# Mutating a minibinder against a methyltransferase-domain protein

The target is the methylated-DNA-[protein]-cysteine S-methyltransferase DNA binding domain-containing protein from Alteromonadaceae.

Target sequence: MTKQESTGTDSRKLTPAERIWHTVGLLPEGNVASYGKIADLAGLPGRARYVGYCLRNVPASLTLPWHRVLRSNGQIAFVAGTPQALTQCELLADEQVLVQNNRVNLKLYGWEPGLDVLLHQLAF

Starting binder sequence: NLVGAITDLLKDMVDRAAEEYEDATEEYLDVKSRGEEPSKEIVRKLARAWINYLATKEAYETVRDTGDLEAYYAFMAAVANQ

Modelled complex:
Amino acid sequence: MTKQESTGTDSRKLTPAERIWHTVGLLPEGNVASYGKIADLAGLPGRARYVGYCLRNVPASLTLPWHRVLRSNGQIAFVAGTPQALTQCELLADEQVLVQNNRVNLKLYGWEPGLDVLLHQLAF
Amino acid sequence: NLVGAITDLLKDMVDRAAEEYEDATEEYLDVKSRGEEPSKEIVRKLARAWINYLATKEAYETVRDTGDLEAYYAFMAAVANQ
């Protein structure tokens, strides 16, 4: 009986959305990233708005740290005072990420993964 | 003015670098989708495209946000030495 070898789990091309979800899933506790940074790390430069779309359409089988993803300049993703903005702020506070004036200091909390993360851990 | 002109030039360079990075990513992913290991040449191309995109974007954002033309001159000197 001839055993047929599988080509492994990497035998299909990940969709852009799958690359976004994977990249967000790597965002560590206590760090944050802008939509643009997530797009950059997923190999989709310039597609920050697409990241927002992907985060609104996460499959039910995934739980992602959406609260760690911010607008450029560190702005909370939702309008100040909305339930979603309050939830995002509370989740960040639980991780010791300080939110002031609906904004996070990206110099202190920004995720800065290197090329090694890109080549070995992101959706490549 | 000069800052504005340099900002526009850098934006165009960022757009081109982004295209090259996206193209290199797609090439890498195409190979992986066939169950193959990307060659060293494909990996190197992707790494160079990523580094160039990051460097170009950094220069653009610095000039755009601060008007600091030293960032542009340093970037251009680094490019000239490649």
């Amino acid at each position: 009986m001839t055993k047929q070898e599988s080509t492994g789990t990497d035998s299909r091309k990940l969709t852009p959305a799958e690359r976004i979800w994977h990249t967000v899933g790597l965002l560590p506790e206590g760090n944050v990233a802008s939509y643009g940074k997530i797009a950059d790390l997923a190999g989709l430069p310039g597609r920050a708005r697409y990241v927002g779309y992907c985060l609104r359409n996460v499959p039910a089988s995934l739980t992602l740290p959406w609260h760690r993803v911010l607008r450029s300049n560190g702005q909370i993703a939702f309008v100040a005072g909305t339930p979603q903005a309050l939830t995002q702020c509370e989740l960040l506070a639980d991780e010791q990420v300080l939110v002031q004036n609906n904004r996070v200091n990206l110099k202190l909390y920004g995720w800065e993964p290197g090329l090694d993360v890109l080549l070995h851990q992101l959706a490549f | 003015n000069l800052v504005g002109a340099i900002t526009d030039l850098l934006k165009d360079m960022v757009d081109r670098a982004a295209e090259e990075y996206e193209d290199a990513t797609e090439e890498y992913l195409d190979v992986k989708s066939r169950g193959e290991e990307p060659s060293k040449e494909i990996v190197r191309k992707l790494a160079r495209a990523w580094i160039n995109y990051l460097a170009t974007k950094e220069a653009y954002e610095t000039v755009r946000d601060t008007g600091d033309l030293e960032a542009y001159y340093a970037f251009m000197a680094a490019v000239a030495n490649q």

Every structure and every effect on binding described here comes from computation, not from experiment.

Round 1. L29F enlarges a leucine in the binder's first helix that lies against target K13 and R19. The predicted effect is positive, and the variant becomes the incumbent, the design on which further mutations are made. F29 keeps both contacts and also reaches target A123 and F124. Binder Y28 gains a hydrogen bond to the backbone of target L119, which binder V43 now touches too. The larger ring probably helps engage the target's nonpolar C-terminal tail.

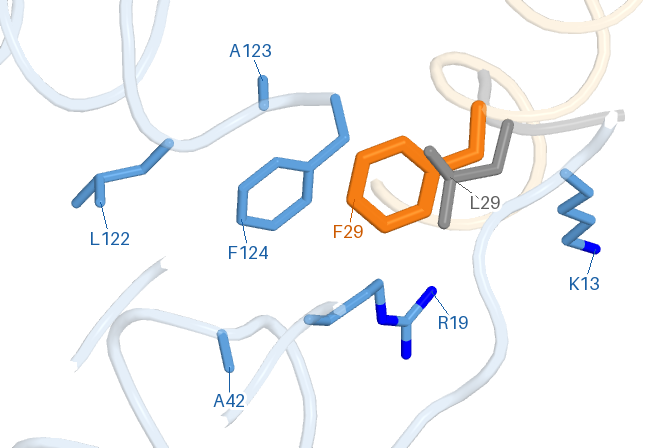
L29F among target K13, R19, A123 and F124, with the old side chain gray, the new one orange and target residues blue. Each close-up shows one of several predicted models, with close polar atoms joined by dashes; only those that persist from model to model count as bonds in the text.

Round 2. S33E puts an acid in place of a first-helix serine that touches target R12 and K13. The predicted effect is strongly negative, so S33 stays. No reliable binding pose emerges. Although glutamate complements these neighbors in charge, it may be too long for the space.

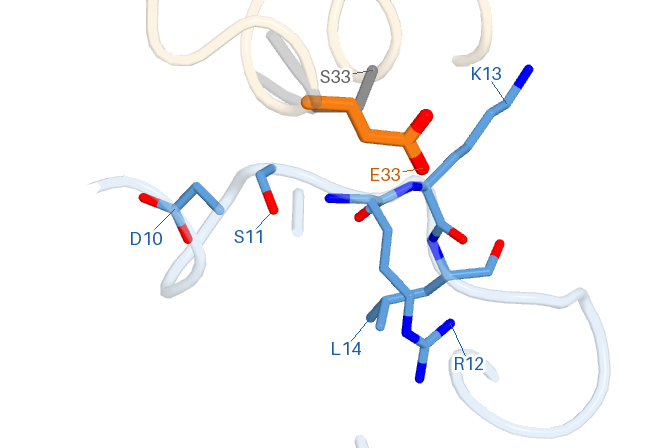
S33E superimposed on the earlier pose, beside target D10, R12 and K13.

Round 3. In the binder's second helix, K57N replaces a lysine that forms a salt bridge with target D40. The incumbent stands, because the predicted effect is large and negative. The variant cannot be placed on the target with confidence. Asparagine, short and neutral, presumably lacks what the pairing with aspartate requires.

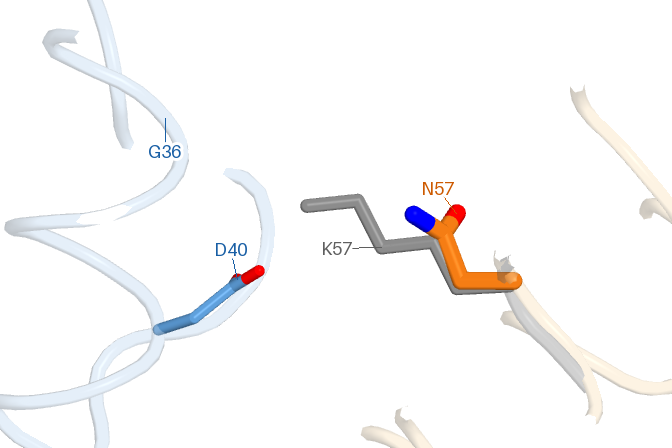
K57N overlaid on the earlier pose, with target G36 and D40.

Round 4. K32V shortens a first-helix side chain that rests on target F124. The predicted effect is about neutral, and K32 is kept. V32 only grazes target A123. Binder F29 loses target F124 while binder Y28 settles against target L119, so gains and losses may cancel.

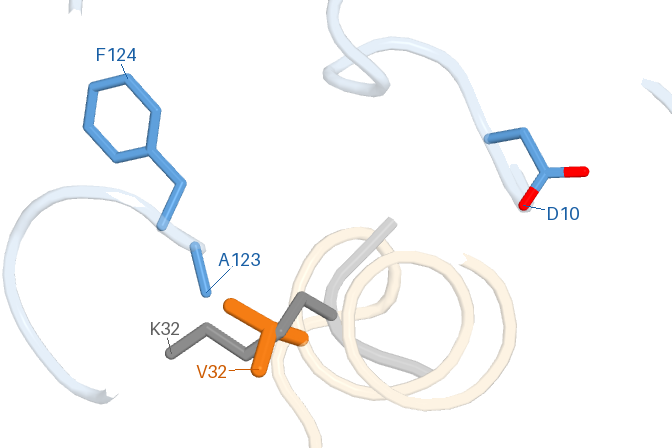
K32V near target D10, A123 and F124.

Round 5. Y28F removes the hydroxyl from a first-helix tyrosine that hydrogen-bonds to the backbone of target L119 and touches target A123. With an essentially neutral predicted effect, the mutation is not adopted. F28 trades the bond for nonpolar contact with target L119, which suggests that the ring alone is adequate here.

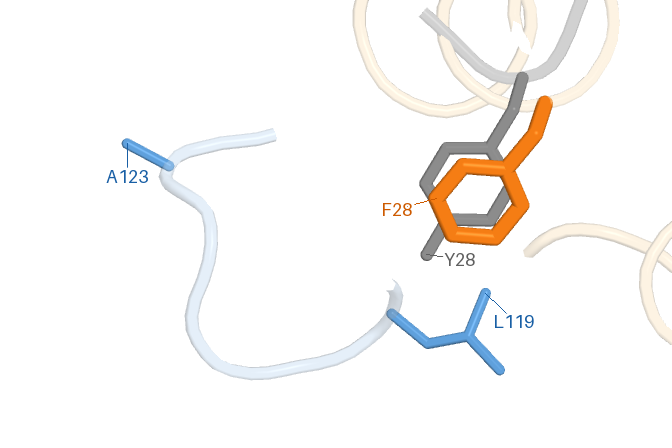
Y28F beside target L119 and A123.

Round 6. D68S removes a charge from a binder loop, at a position with no lasting target contact. The predicted effect is positive, and S68 joins the incumbent. The serine makes no steady contact either, so the interface does not explain the gain.

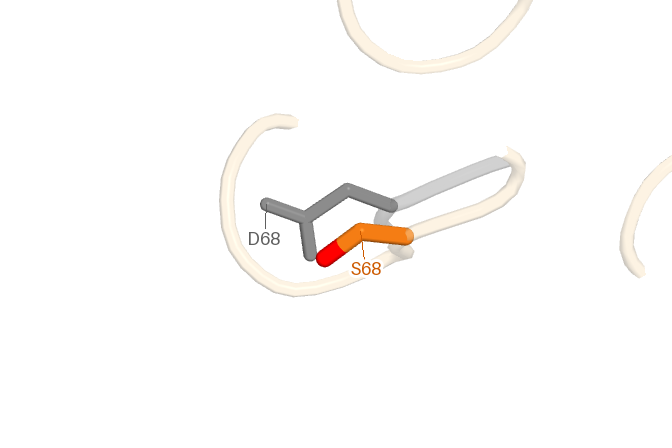
D68S, with no target residue near enough to draw.

Round 7. A18L adds bulk where an alanine of the first helix meets target P45. This has a strongly negative predicted effect, and A18 remains. The variant has no dependable pose. A methyl group probably fits the gap between helix and proline, whereas leucine would force them apart.

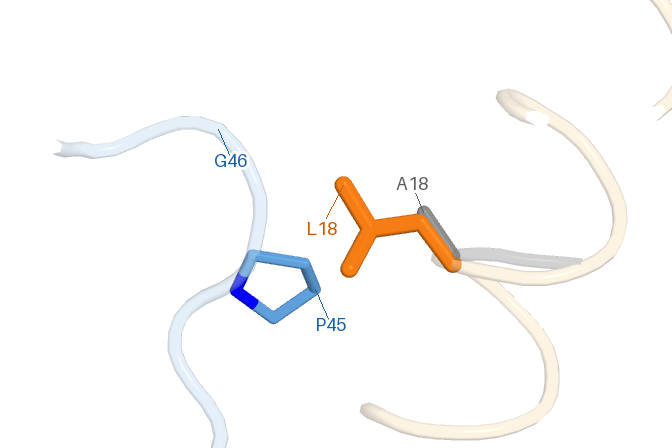
A18L laid over the earlier pose, next to target P45 and G46.

Round 8. R44F+W50M changes two residues of the second helix. Binder R44 has no steady partner on the target, while W50 lies against target D40, L41 and L118. Together their predicted effect is sharply negative, and neither is kept. No convincing complex is found. Losing the broad tryptophan ring could be responsible, as could replacing a charge with a greasy ring, and this round cannot separate the two.

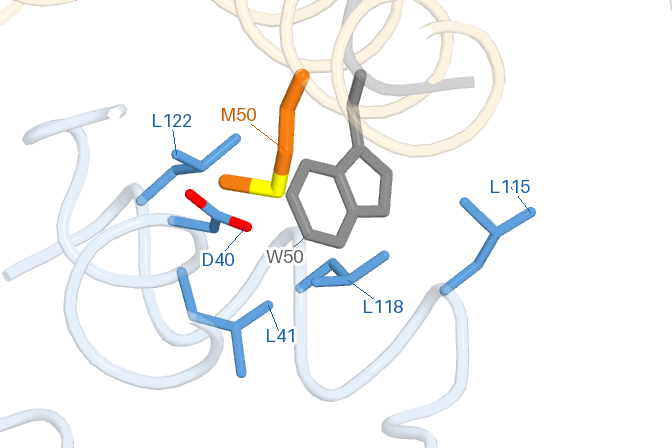
The W50M mutation of the pair, among target D40, L41 and L118.

Round 9. W50M now comes alone, replacing the same tryptophan against target D40, L41 and L118. The predicted effect is strongly negative, leaving the incumbent unchanged. The binder shifts, and M50 touches target L118 and F124. Binder Y28 and L46 also meet target F124, and binder Y21 bonds to the backbone of target G43, but binder A47 loses target L115. In this design, the new contacts apparently fail to repay those given up.

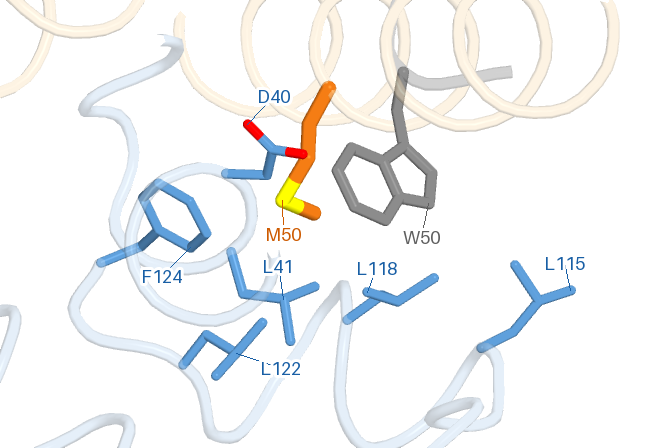
W50M with target D40, L41, L115, L118 and F124.

Round 10. G35P alters a binder loop glycine that only brushes target S11. A large negative predicted effect follows, so glycine is retained. The binding pose becomes uncertain. With so little contact to lose, the likely cause is the backbone: proline cannot adopt many of the turn conformations open to glycine.

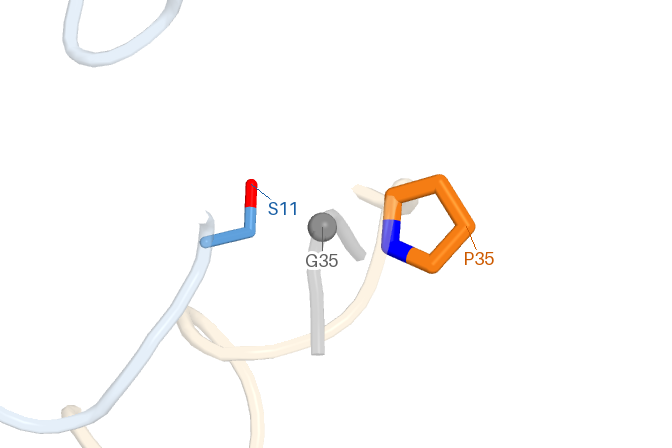
G35P superimposed on the earlier pose, near target S11.

Round 11. E26D trims one methylene from a first-helix glutamate that forms salt bridges with target K13 and R19. The predicted effect is heavily negative, and E26 stays. No trustworthy pose remains. Since the charge is unchanged, the cost may come from aspartate's shorter reach or its weaker tendency to form a helix.

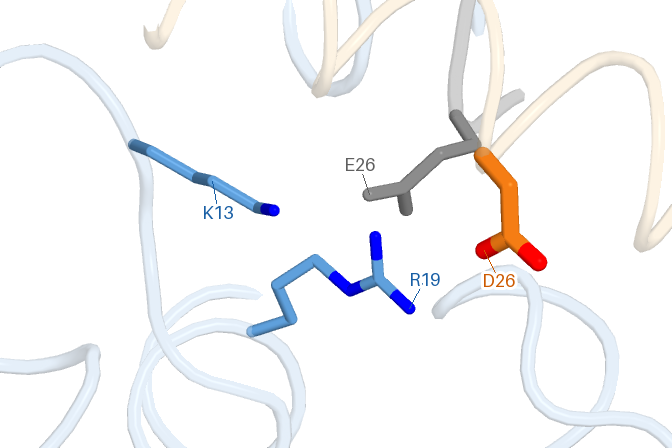
E26D beside target K13 and R19.

Round 12. F29L restores the binder's original leucine in place of the ring touching target K13, R19, A123 and F124. The predicted effect is roughly neutral, and the incumbent keeps F29. Leucine holds only target K13 and R19, and binder T25 loses target G43. The advantage seen in round 1 is therefore not reproduced with S68 present, and the contacts do not say why.

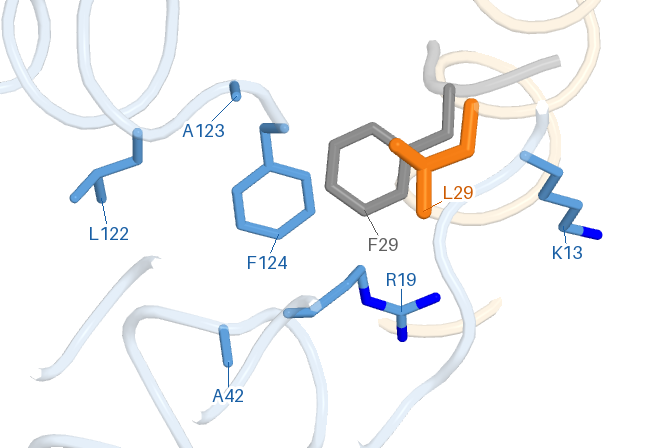
F29L among target K13, R19, A123 and F124.

Round 13. E22R+T25V reverses one charge and removes a hydroxyl in the first helix, where E22 touches target P45 and T25 touches target G43. The pair has a positive predicted effect, and both mutations are carried forward. R22 and V25 keep the same partners. Valine may suit close packing better than polar threonine, or the charge change may help, but neither mutation can be credited alone.

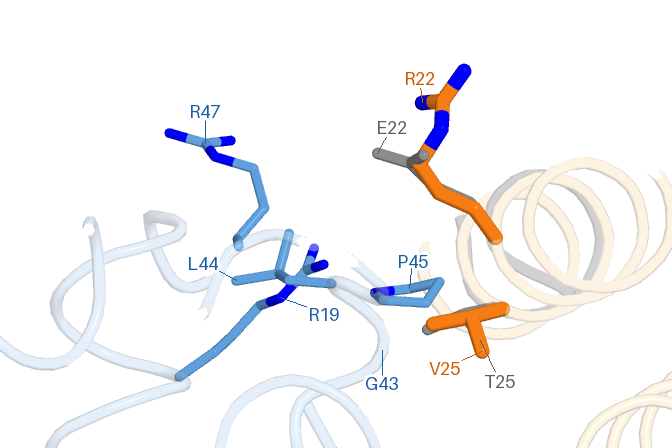
E22R+T25V near target R19, G43, P45 and R47.

Round 14. K57Y substitutes an aromatic residue for the binder lysine paired with target D40. Its predicted effect is strongly negative, so K57 remains. The variant finds no reliable placement. Both a small and a large neutral replacement have now done poorly, which points to the positive charge as the important feature.

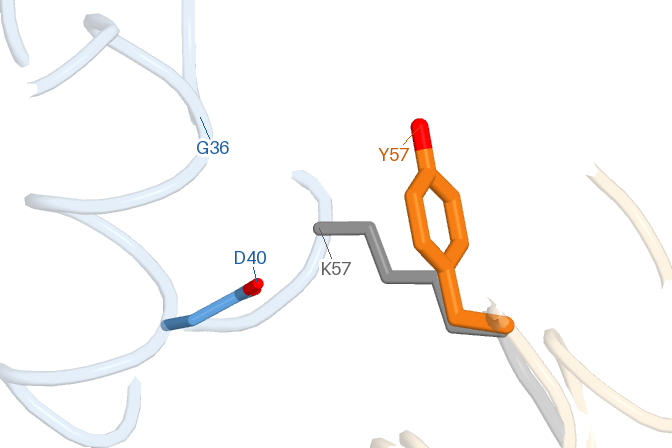
K57Y overlaid on the earlier pose, with target G36 and D40.

Round 15. G4E+W50M changes a first-helix glycine with no steady target contact, along with the tryptophan lying on target D40, L41 and L118. The predicted effect is positive, and both enter the incumbent. The pose shifts, with M50 against target L118 and L122 and E4 still making no lasting contact. Binder Y21 gains a hydrogen bond to the backbone of target G43, and binder Y28 moves its bond from the backbone of target L119 to that of F124. Target R19 gains contact with binder F29 but loses its salt bridge to binder E26. Given round 9, methionine's value seems to depend on context. E4 may steady the helix, but R22 and V25 are also new since then.

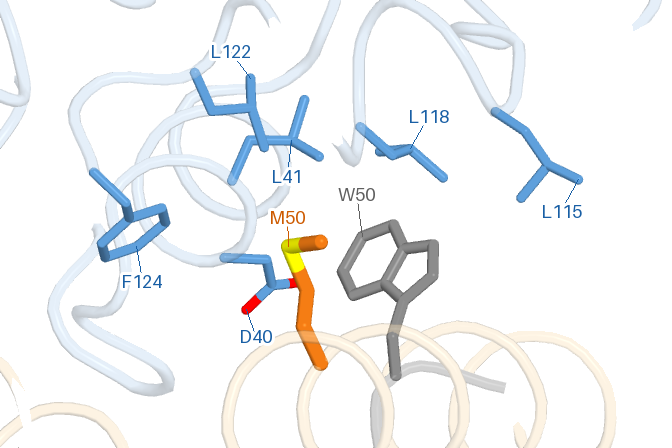
The W50M mutation of the pair, with target L115, L118, L122 and F124.

Round 16. Y21N+V25M alters neighboring turns of the first helix. Binder Y21 bonds to the backbone of target D40 and G43 and lies over G43 and P45, while binder V25 touches target G43 and F124. The predicted effect is large and negative, and the pair is dropped. No pose can be assigned with confidence. Asparagine probably cannot span the tyrosine's contacts, and methionine may crowd its site, though their shares are unknown.

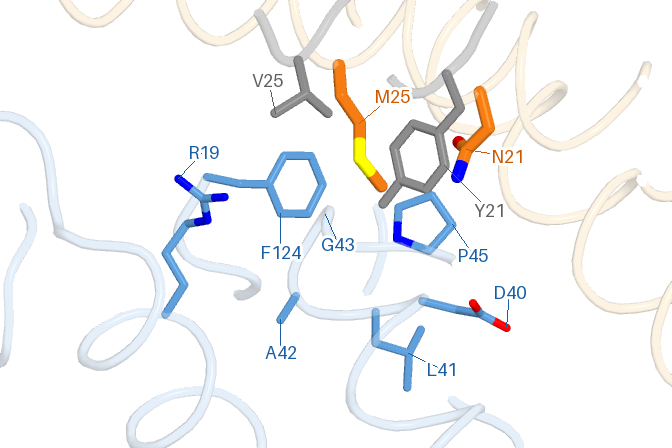
Y21N+V25M among target D40, G43, P45 and F124.

The best design overall carries G4E+E22R+T25V+L29F+W50M+D68S. Its predicted binding is far better than that of the starting design, and its interface is modelled with confidence.

Final binder sequence: NLVEAITDLLKDMVDRAAEEYRDAVEEYFDVKSRGEEPSKEIVRKLARAMINYLATKEAYETVRDTGSLEAYYAFMAAVANQ

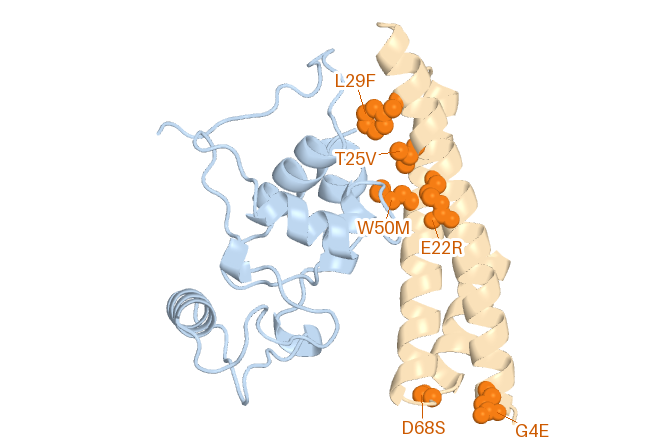
The final complex, with the target pale blue, the binder pale orange and side chains that differ from the start as orange spheres.

The predictions favor a binder that engages two patches. Around target D40, G43 and P45, they favor a small residue at binder position 18 and a positively charged lysine at 57. Binder Y21 and Y53 supply both ring contacts and hydrogen bonds there, though neither is tested alone, and R22 with V25 is favored as a pair.

At the target's nonpolar tail, around L118, L122 and F124, the modelled interface uses aromatic or aliphatic side chains at binder positions 25, 28, 29, 46, 50 and 54. Position 28 tolerates phenylalanine, and 29 can tolerate leucine. Methionine at 50 is favored only in the design that also carries E4, R22 and V25.

The predictions argue against bulk at binder position 18, glutamate at 33, proline at 35 and a neutral residue at 57. They also disfavor aspartate at 26, at least in the pose where that position bridges target K13 and R19.